Shaping a nanobody against an Hpt domain protein

The target, an Hpt domain-containing protein from Sulfuriflexus (the sequence may cover just one domain): METTTPIYDKDLSLQLAGGKPDLAEQMLGMLLRDLPQLCEQANVAAAANDNEALFRSVHKINGSTRYCGVPALGEAADELELEIKAGSTDITAAIQRLNEEAERLIALKKQ

The starting nanobody: QVQLQESGGGLVQPGGSLRLSCAASGTIGRIPVMGWYRQAPGKERELVASIMDTGSTQYAESVEGRFTISRDNVKNTLYLQMNSLKPEDTAMYYCRDMLTDSWGQGTQVTVSS

Modelled complex:
Amino acid sequence: METTTPIYDKDLSLQLAGGKPDLAEQMLGMLLRDLPQLCEQANVAAAANDNEALFRSVHKINGSTRYCGVPALGEAADELELEIKAGSTDITAAIQRLNEEAERLIALKKQ
Amino acid sequence: QVQLQESGGGLVQPGGSLRLSCAASGTIGRIPVMGWYRQAPGKERELVASIMDTGSTQYAESVEGRFTISRDNVKNTLYLQMNSLKPEDTAMYYCRDMLTDSWGQGTQVTVSS
């Protein structure tokens, strides 16, 4: 079955937080607070060919999305992490997708 | 089921420091979000700080700048470094797995001159 991958899935967010709305909002808030810096760290690391720093930044993003209902960002982070682990020499498209999905999620949040 | 055991509480003078630890056992997987709570006599239990397995943190306004939460994902151990302690920090401190609502038994912190 094919579906459009949403930027934010409220029901999934609640489910991942064990049915606790306040925890779901708290975890999303922590992700949104850290996300711009983590993406910048990933971009800097990629430009410097620093694969260890790149992996650390992307791994943090990927781990954070597992508990927030943010499937589009989660897929982008997971795909980029897999390419880094595989030693891919051209990760430009995957980094671009990560940045785009992060920007879309941040823009969806008011303020 | 997760088992949580706090340690490191005690009696300390104002301005002093303590480091609390919470050992988690009974699960192999990462605990996604953990927190320290405290309860003073006659008061409701309140969140002091929380941390995700990624290192993201959040602090209550009353402790920000003085307390530091951290965790060791390999040992599944949660820490709270408490500096510049004040008498109003006196409370029983509890470790919590915030997803499953598992709580430790608590460790007493008393700040008294």

The site was mostly helical. It included the target's nonpolar Leu16, Ala17, Leu23, Met27, Met30 and Leu31, the polar or charged Lys20, Gln26, Arg33, Asp34, Lys60 and Ser64, and Gly63 and Tyr67. The starting nanobody met it with all three CDR loops, chiefly CDR2. Residues are numbered sequentially along each chain, without an antibody scheme. All structures here were computed, and every statement about binding is a prediction from a modeled interface, not a measurement. Each trial made changes to the incumbent, the best design up to that point, and was compared with it.

Trial 1 made the change S56L in CDR2, and predicted affinity rose sharply. The binder's Ser56 had hydrogen-bonded to the target's Asp34. Leucine gave up that bond and instead lay against Leu31, Asp34, Lys60 and Ser64. Elsewhere, the binder's framework Glu64 gained a salt bridge to the target's Arg33, while binder Val33 lost touch with Leu23. Even charged residues have carbon stems to pack against, and covering this surface was probably worth more than an exposed hydrogen bond. The variant became the incumbent.

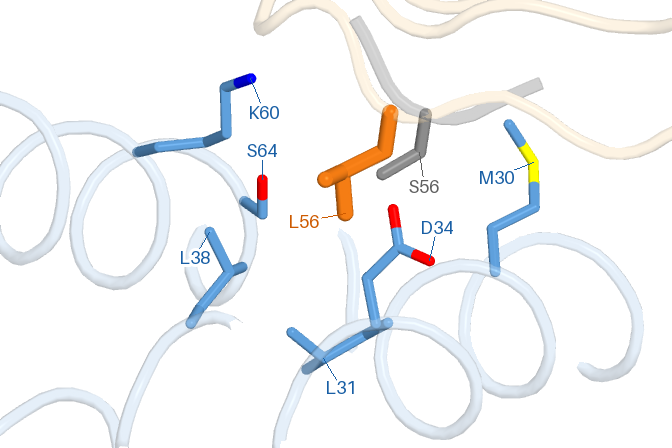
S56L near target Leu31, Asp34, Lys60 and Ser64, with the old side chain gray, the new one orange and the target's residues blue. Here and below, any dashes link polar atoms that lie close in one sampled model; the text counts only contacts that most of the models share.

With M52L+Q58Y in trial 2, predicted affinity rose. The binder's Met52 had rested on the target's Met30 and Tyr67, and Leu52 kept these while also reaching Met27. Tyr58 packed on Met30 as Gln58 had, and binder Val33 regained Leu23. A less flexible leucine and an aromatic ring both plausibly suit a methionine-rich patch, though their contributions could not be separated. Both changes were carried forward.

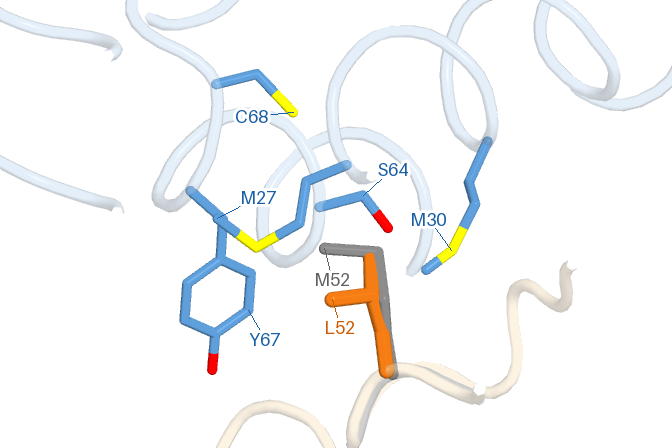
M52L beside target Met27, Met30 and Tyr67.

Trial 3 restored two starting residues with L56S+Y58Q, and predicted affinity fell steeply. The binder's Ser56 recovered its hydrogen bond to the target's Asp34 but forfeited leucine's packing on Met30, Leu31, Asp34 and Lys60. Gln58 still touched Met30, and binder Leu52 slipped off Tyr67. The result agreed with trial 1 about position 56, although the loss of Tyr58 may also have mattered. The incumbent stayed.

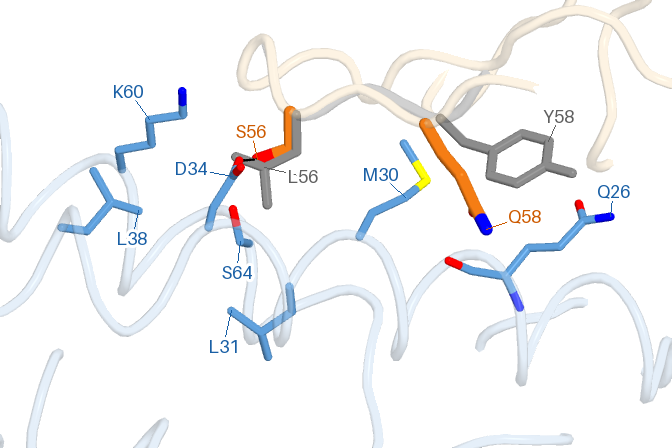
L56S+Y58Q near target Met30, Leu31, Asp34 and Lys60.

D53Y+M98Q, in trial 4, brought a rise in predicted affinity. In CDR2, Asp53 had both packed on and hydrogen-bonded to the target's Tyr67, whereas Tyr53 only packed on it. Binder Leu52 lost its own contact with that ring. In CDR3, Gln98 preserved methionine's contact with the target's Leu23 and added a hydrogen bond to Gln26. Aromatic packing, the new bond or both could account for the gain. The incumbent now carried S56L, M52L, Q58Y, D53Y and M98Q.

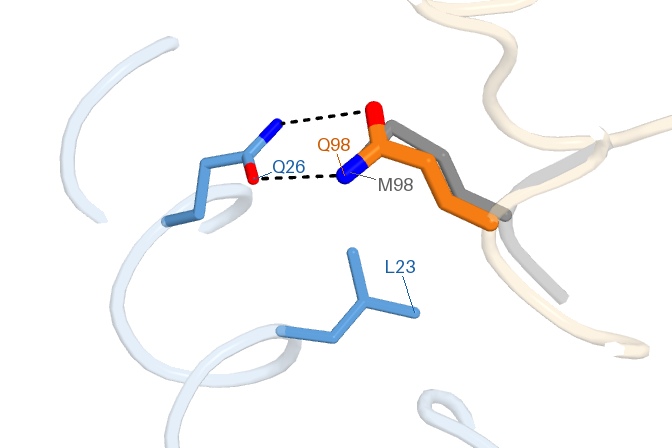
M98Q beside target Leu23 and Gln26.

Trial 5 tried V33I+S50G, and predicted affinity fell. The binder's Ile33 extended valine's packing on the target's Leu23 and Met27 to Met30, and binder Tyr58 picked up Gln26. Glycine, however, lacked the hydroxyl with which Ser50 had bonded to Gln26, and only grazed the target. Losing that bond may have outweighed the added packing, or the larger residue at 33 may itself have fitted less well. Neither change was kept.

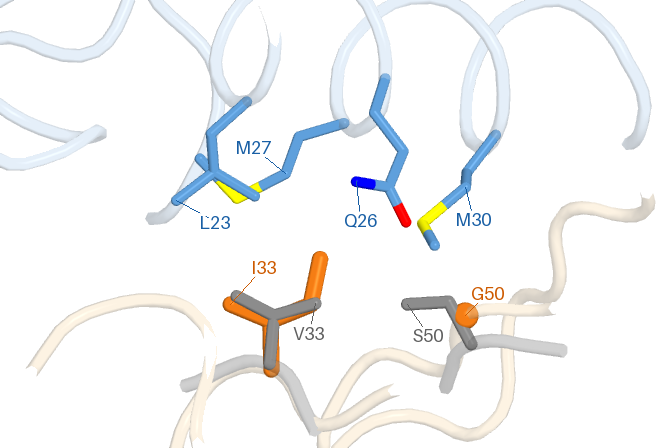
V33I+S50G among target Leu23, Gln26, Met27 and Met30.

For T54H+Q98H in trial 6, the fall in predicted affinity was large. The binder's Thr54 had nestled against the target's Gly63 and Ser64 and hydrogen-bonded to the serine, but His54 retained only Gly63. His98 reproduced glutamine's contacts with Leu23 and Gln26, while binder Leu99 lost Ala17. The contacts pointed more toward position 54, where a ring may be too bulky so close to the helix, but neither change was tested alone. The incumbent was retained.

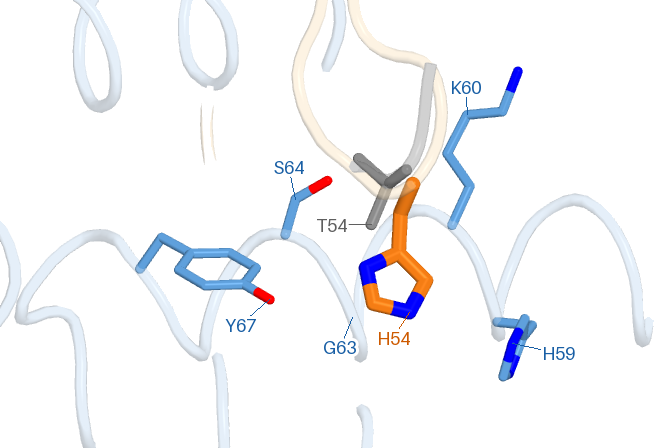
T54H facing target Gly63 and Ser64.

Trial 7 combined P32G+L56Y. Predicted affinity fell heavily, and the complex could not be modeled with confidence. In the incumbent, Pro32 of CDR1 lay on the target's Tyr67, and Leu56 on Leu31, Asp34 and Lys60. Glycine could have loosened the loop and tyrosine could have overfilled the leucine's space, but there were no reliable new contacts to check either idea. The pair was dropped.

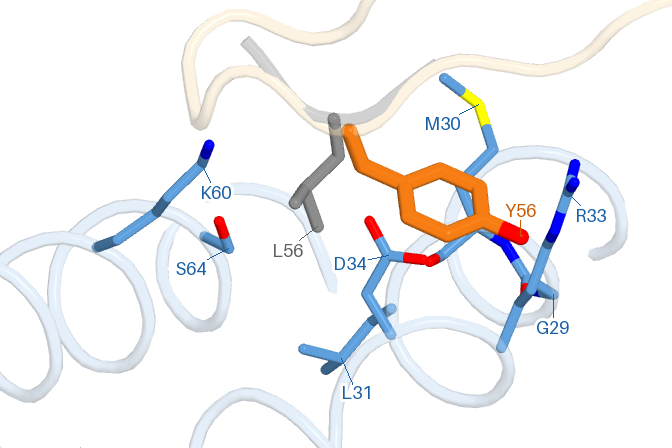
L56Y laid onto the earlier design's pose, near target Leu31, Asp34 and Lys60.

Y53W+L99I followed in trial 8, where predicted affinity fell. The binder's Trp53 kept tyrosine's contact with the target's Tyr67, spread onto Gly63 and Arg66, and hydrogen-bonded to the Gly63 backbone. Ile99 kept leucine's contact with Ala17 and its backbone bond to Lys20, and added Leu23. These contacts did not explain the decline, a reminder that touching more residues need not mean fitting better. The incumbent was unchanged.

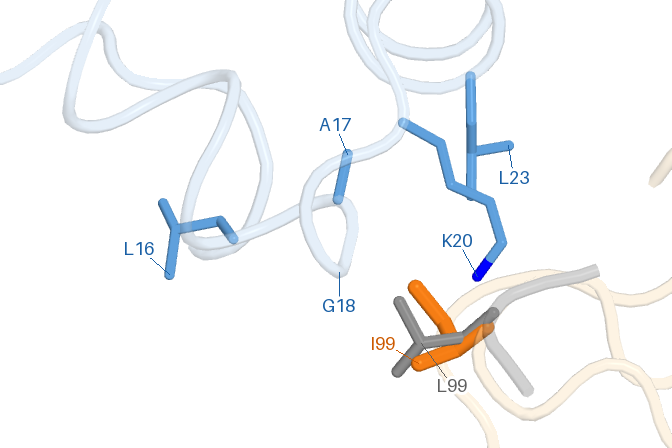
L99I near target Ala17, Lys20 and Leu23.

Trial 9 tested P32Y alone, and predicted affinity fell a long way. The binder's proline had packed on the target's Tyr67, but the tyrosine variant yielded no trustworthy arrangement of the two proteins. Proline is compact and restrains the backbone, so a large aromatic replacement may have crowded the interface or altered CDR1. Pro32 stayed.

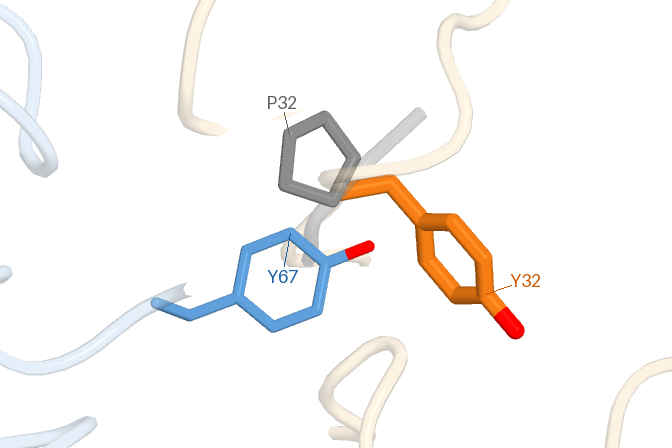
P32Y laid onto the earlier design's pose, beside target Tyr67.

In trial 10, P32I+S50Q sent predicted affinity down sharply. The binder's Ile32 still touched the target's Tyr67, and Gln50 both bonded to and packed on Gln26. The larger differences lay nearby: binder Leu52 left Met27 and Met30 for Ser64, and Leu56 lost Lys60. Binder Tyr53 gained a bond to the Gly63 backbone, and Leu99 reached Leu23. The bigger side chains may have nudged CDR2 off the methionines. The variant was set aside.

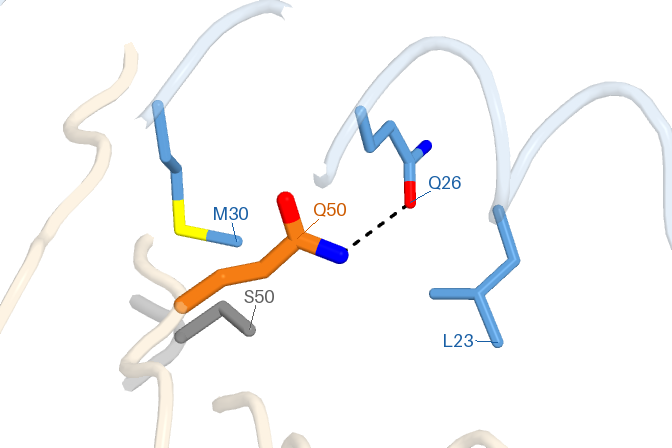
S50Q near target Leu23, Gln26 and Met30.

Trial 11 introduced L52R by itself, with a steep fall in predicted affinity. The binder's Leu52 had sat on the target's Met27 and Met30, and with arginine the model found no dependable binding position. A long, charged side chain would be costly to bury against methionines, which fits with the nonpolar Met and Leu both being accommodated here. Leu52 was kept.

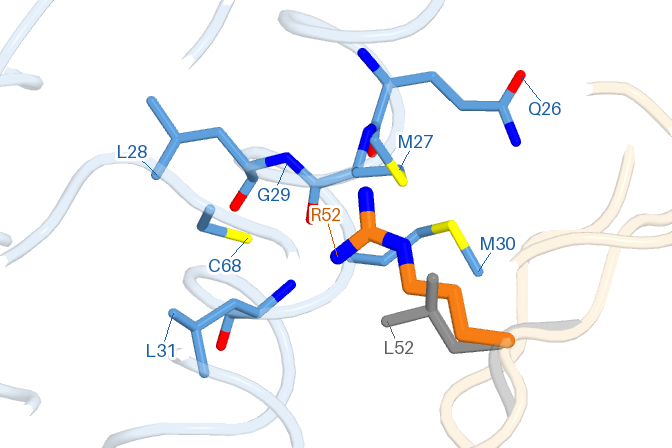
L52R laid onto the earlier design's pose, near target Met27, Met30 and Leu31.

Trial 12 paired P32V+L99Q, and predicted affinity fell. The binder's Val32 maintained proline's contact with the target's Tyr67. Gln99 exchanged leucine's packing on Ala17 and backbone bond to Lys20 for a hydrogen bond to the Leu16 backbone. That may have been a poor trade, though losing proline's rigidity could also have contributed. The incumbent held.

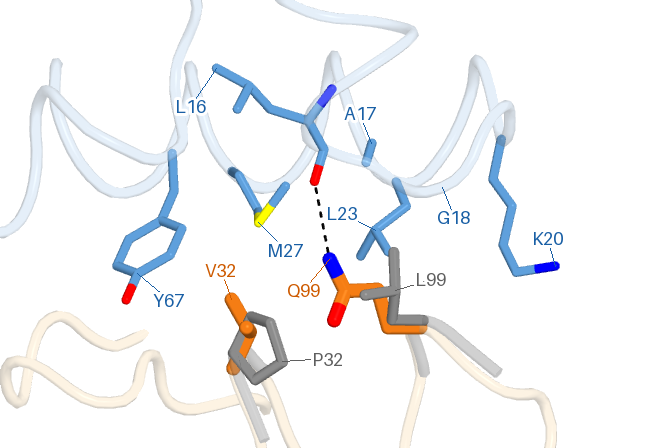
P32V+L99Q with target Leu16, Ala17, Lys20 and Tyr67.

With V33L+L99I in trial 13, predicted affinity fell. The binder's Leu33 added the target's Met30 to valine's Leu23 and Met27. Ile99 kept Ala17 and the backbone bond to Lys20 while reaching Met27, and binder Gln98 gained a backbone bond to Lys20. Meanwhile, binder Leu52 lost Met30 and met Ser64 and Tyr67. The larger residue at 33 may have competed with Leu52 for Met30, but Ile99 had also been present in the decline of trial 8. Neither change went forward.

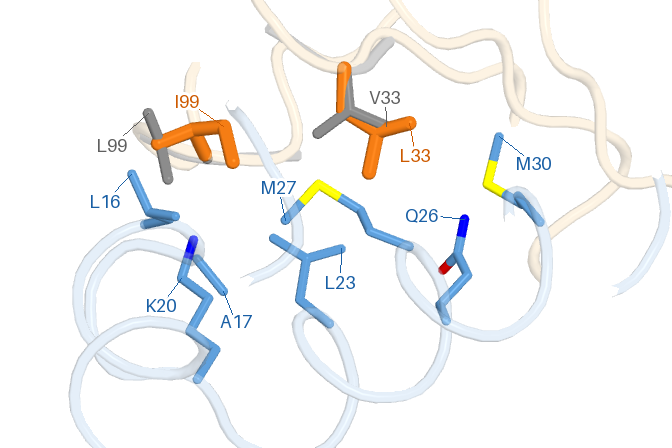
V33L+L99I among target Ala17, Lys20, Leu23, Met27 and Met30.

The single change I51W, in trial 14, produced a large fall in predicted affinity. The binder's Ile51 had only brushed the target's Met30, and the tryptophan variant could not be placed reliably. This position usually points into a nanobody's own core, so the bulky ring may have disturbed the support for CDR2. Ile51 remained.

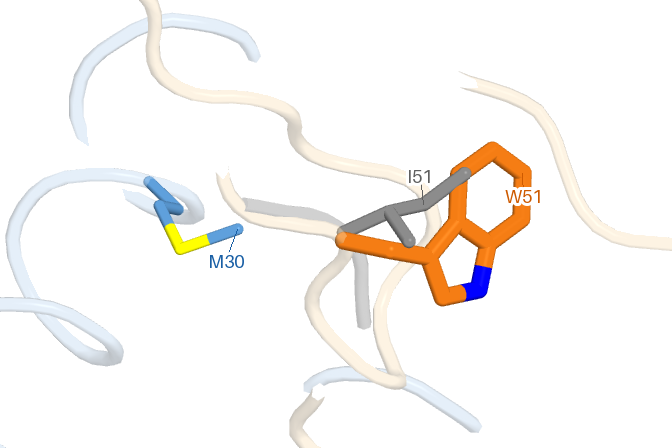
I51W laid onto the earlier design's pose, near target Met30.

Trial 15 made L56Q+L99N, and predicted affinity fell markedly, again without a credible model of the complex. The binder's Leu56 had covered the target's Leu31, Asp34 and Lys60, while Leu99 had packed on Ala17 and bonded through its backbone to Lys20. Polar amides probably made poor substitutes for this nonpolar packing, though the loss could not be assigned to either one. Both leucines stayed.

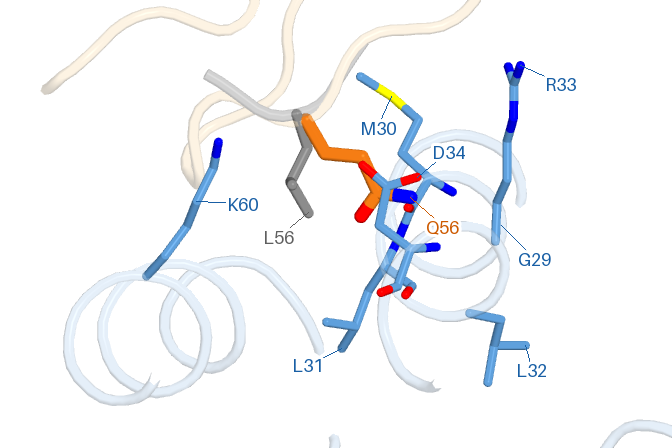
L56Q laid onto the earlier design's pose, near target Leu31, Asp34 and Lys60.

After I51F+G55F in trial 16, predicted affinity fell far below the incumbent's. The binder's Phe51 made no consistent contact with the target. Phe55 packed on the target's Lys60, which glycine had only skimmed, but binder Leu56 lost Lys60 and Leu52 lost Met30. The rings may have reshaped CDR2, since glycine allows turns that other residues resist and position 51 had already responded badly to bulk. The pair was discarded.

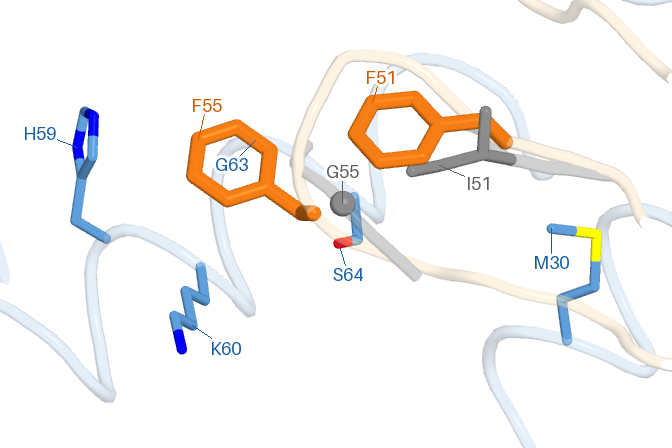
I51F+G55F near target Met30 and Lys60.

Trial 17 tried Y58L+L99Q, and predicted affinity fell steeply. The binder's Leu58 touched the target's Met30 as tyrosine had. Gln99 kept the backbone bond to Lys20 but packed on Leu23 instead of Ala17. Binder Leu52 again left Met30 for Ser64 and Tyr67. The Tyr58 ring may have helped seat CDR2, although Gln99 had also lost Ala17 in trial 12 and could share responsibility. The incumbent stayed.

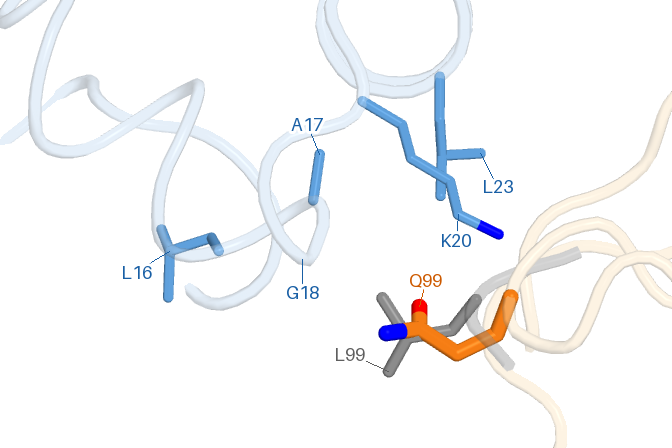
L99Q near target Ala17, Lys20 and Leu23.

The best design overall came from trial 4 and carried M52L+D53Y+S56L+Q58Y+M98Q. Its predicted affinity was far above that of the start, and its interface was modeled with confidence.

The final sequence: QVQLQESGGGLVQPGGSLRLSCAASGTIGRIPVMGWYRQAPGKERELVASILYTGLTYYAESVEGRFTISRDNVKNTLYLQMNSLKPEDTAMYYCRDQLTDSWGQGTQVTVSS

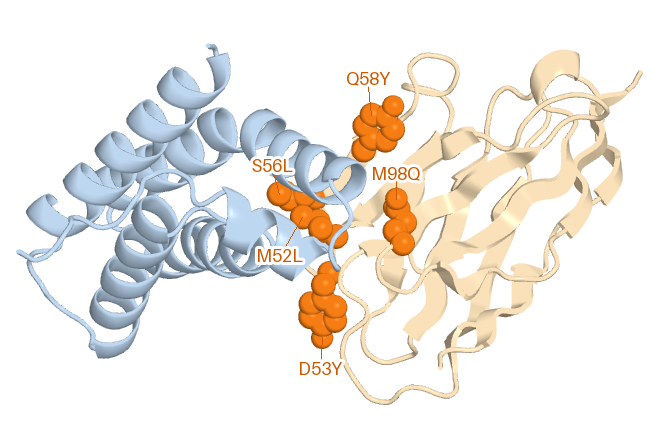
The whole final complex, with the target pale blue, the binder pale orange and the side chains that differ from the start as orange spheres.

For this target, the predictions favor a CDR2 that lays well-fitted nonpolar side chains across the helices. The clearest evidence is for binder Leu56 against the target's Leu31, Asp34 and Lys60. Binder Leu52 and Tyr58 cover Met30, with Leu52 also on Met27. Compact Val33 meets the target's Leu23 and Met27, Pro32 and Tyr53 meet Tyr67, and Leu99 meets Ala17. Around this packing, the favored design places polar groups where they have partners: binder Ser50 and Gln98 with the target's Gln26, Thr54 with Ser64, Glu64 with Arg33, and Asp101 and the Leu99 backbone with Lys20.

The predictions argue against arginine at binder position 52, serine at 56, and large aromatics at 32 or 51. Less certainly, because the changes came in pairs, they discourage enlarging residues 33, 50, 53, 54 or 55, and replacing Leu56, Tyr58 or Leu99. Added contacts did not by themselves raise predicted affinity, and it fell in every trial that pulled the binder's Leu52 off the target's Met30.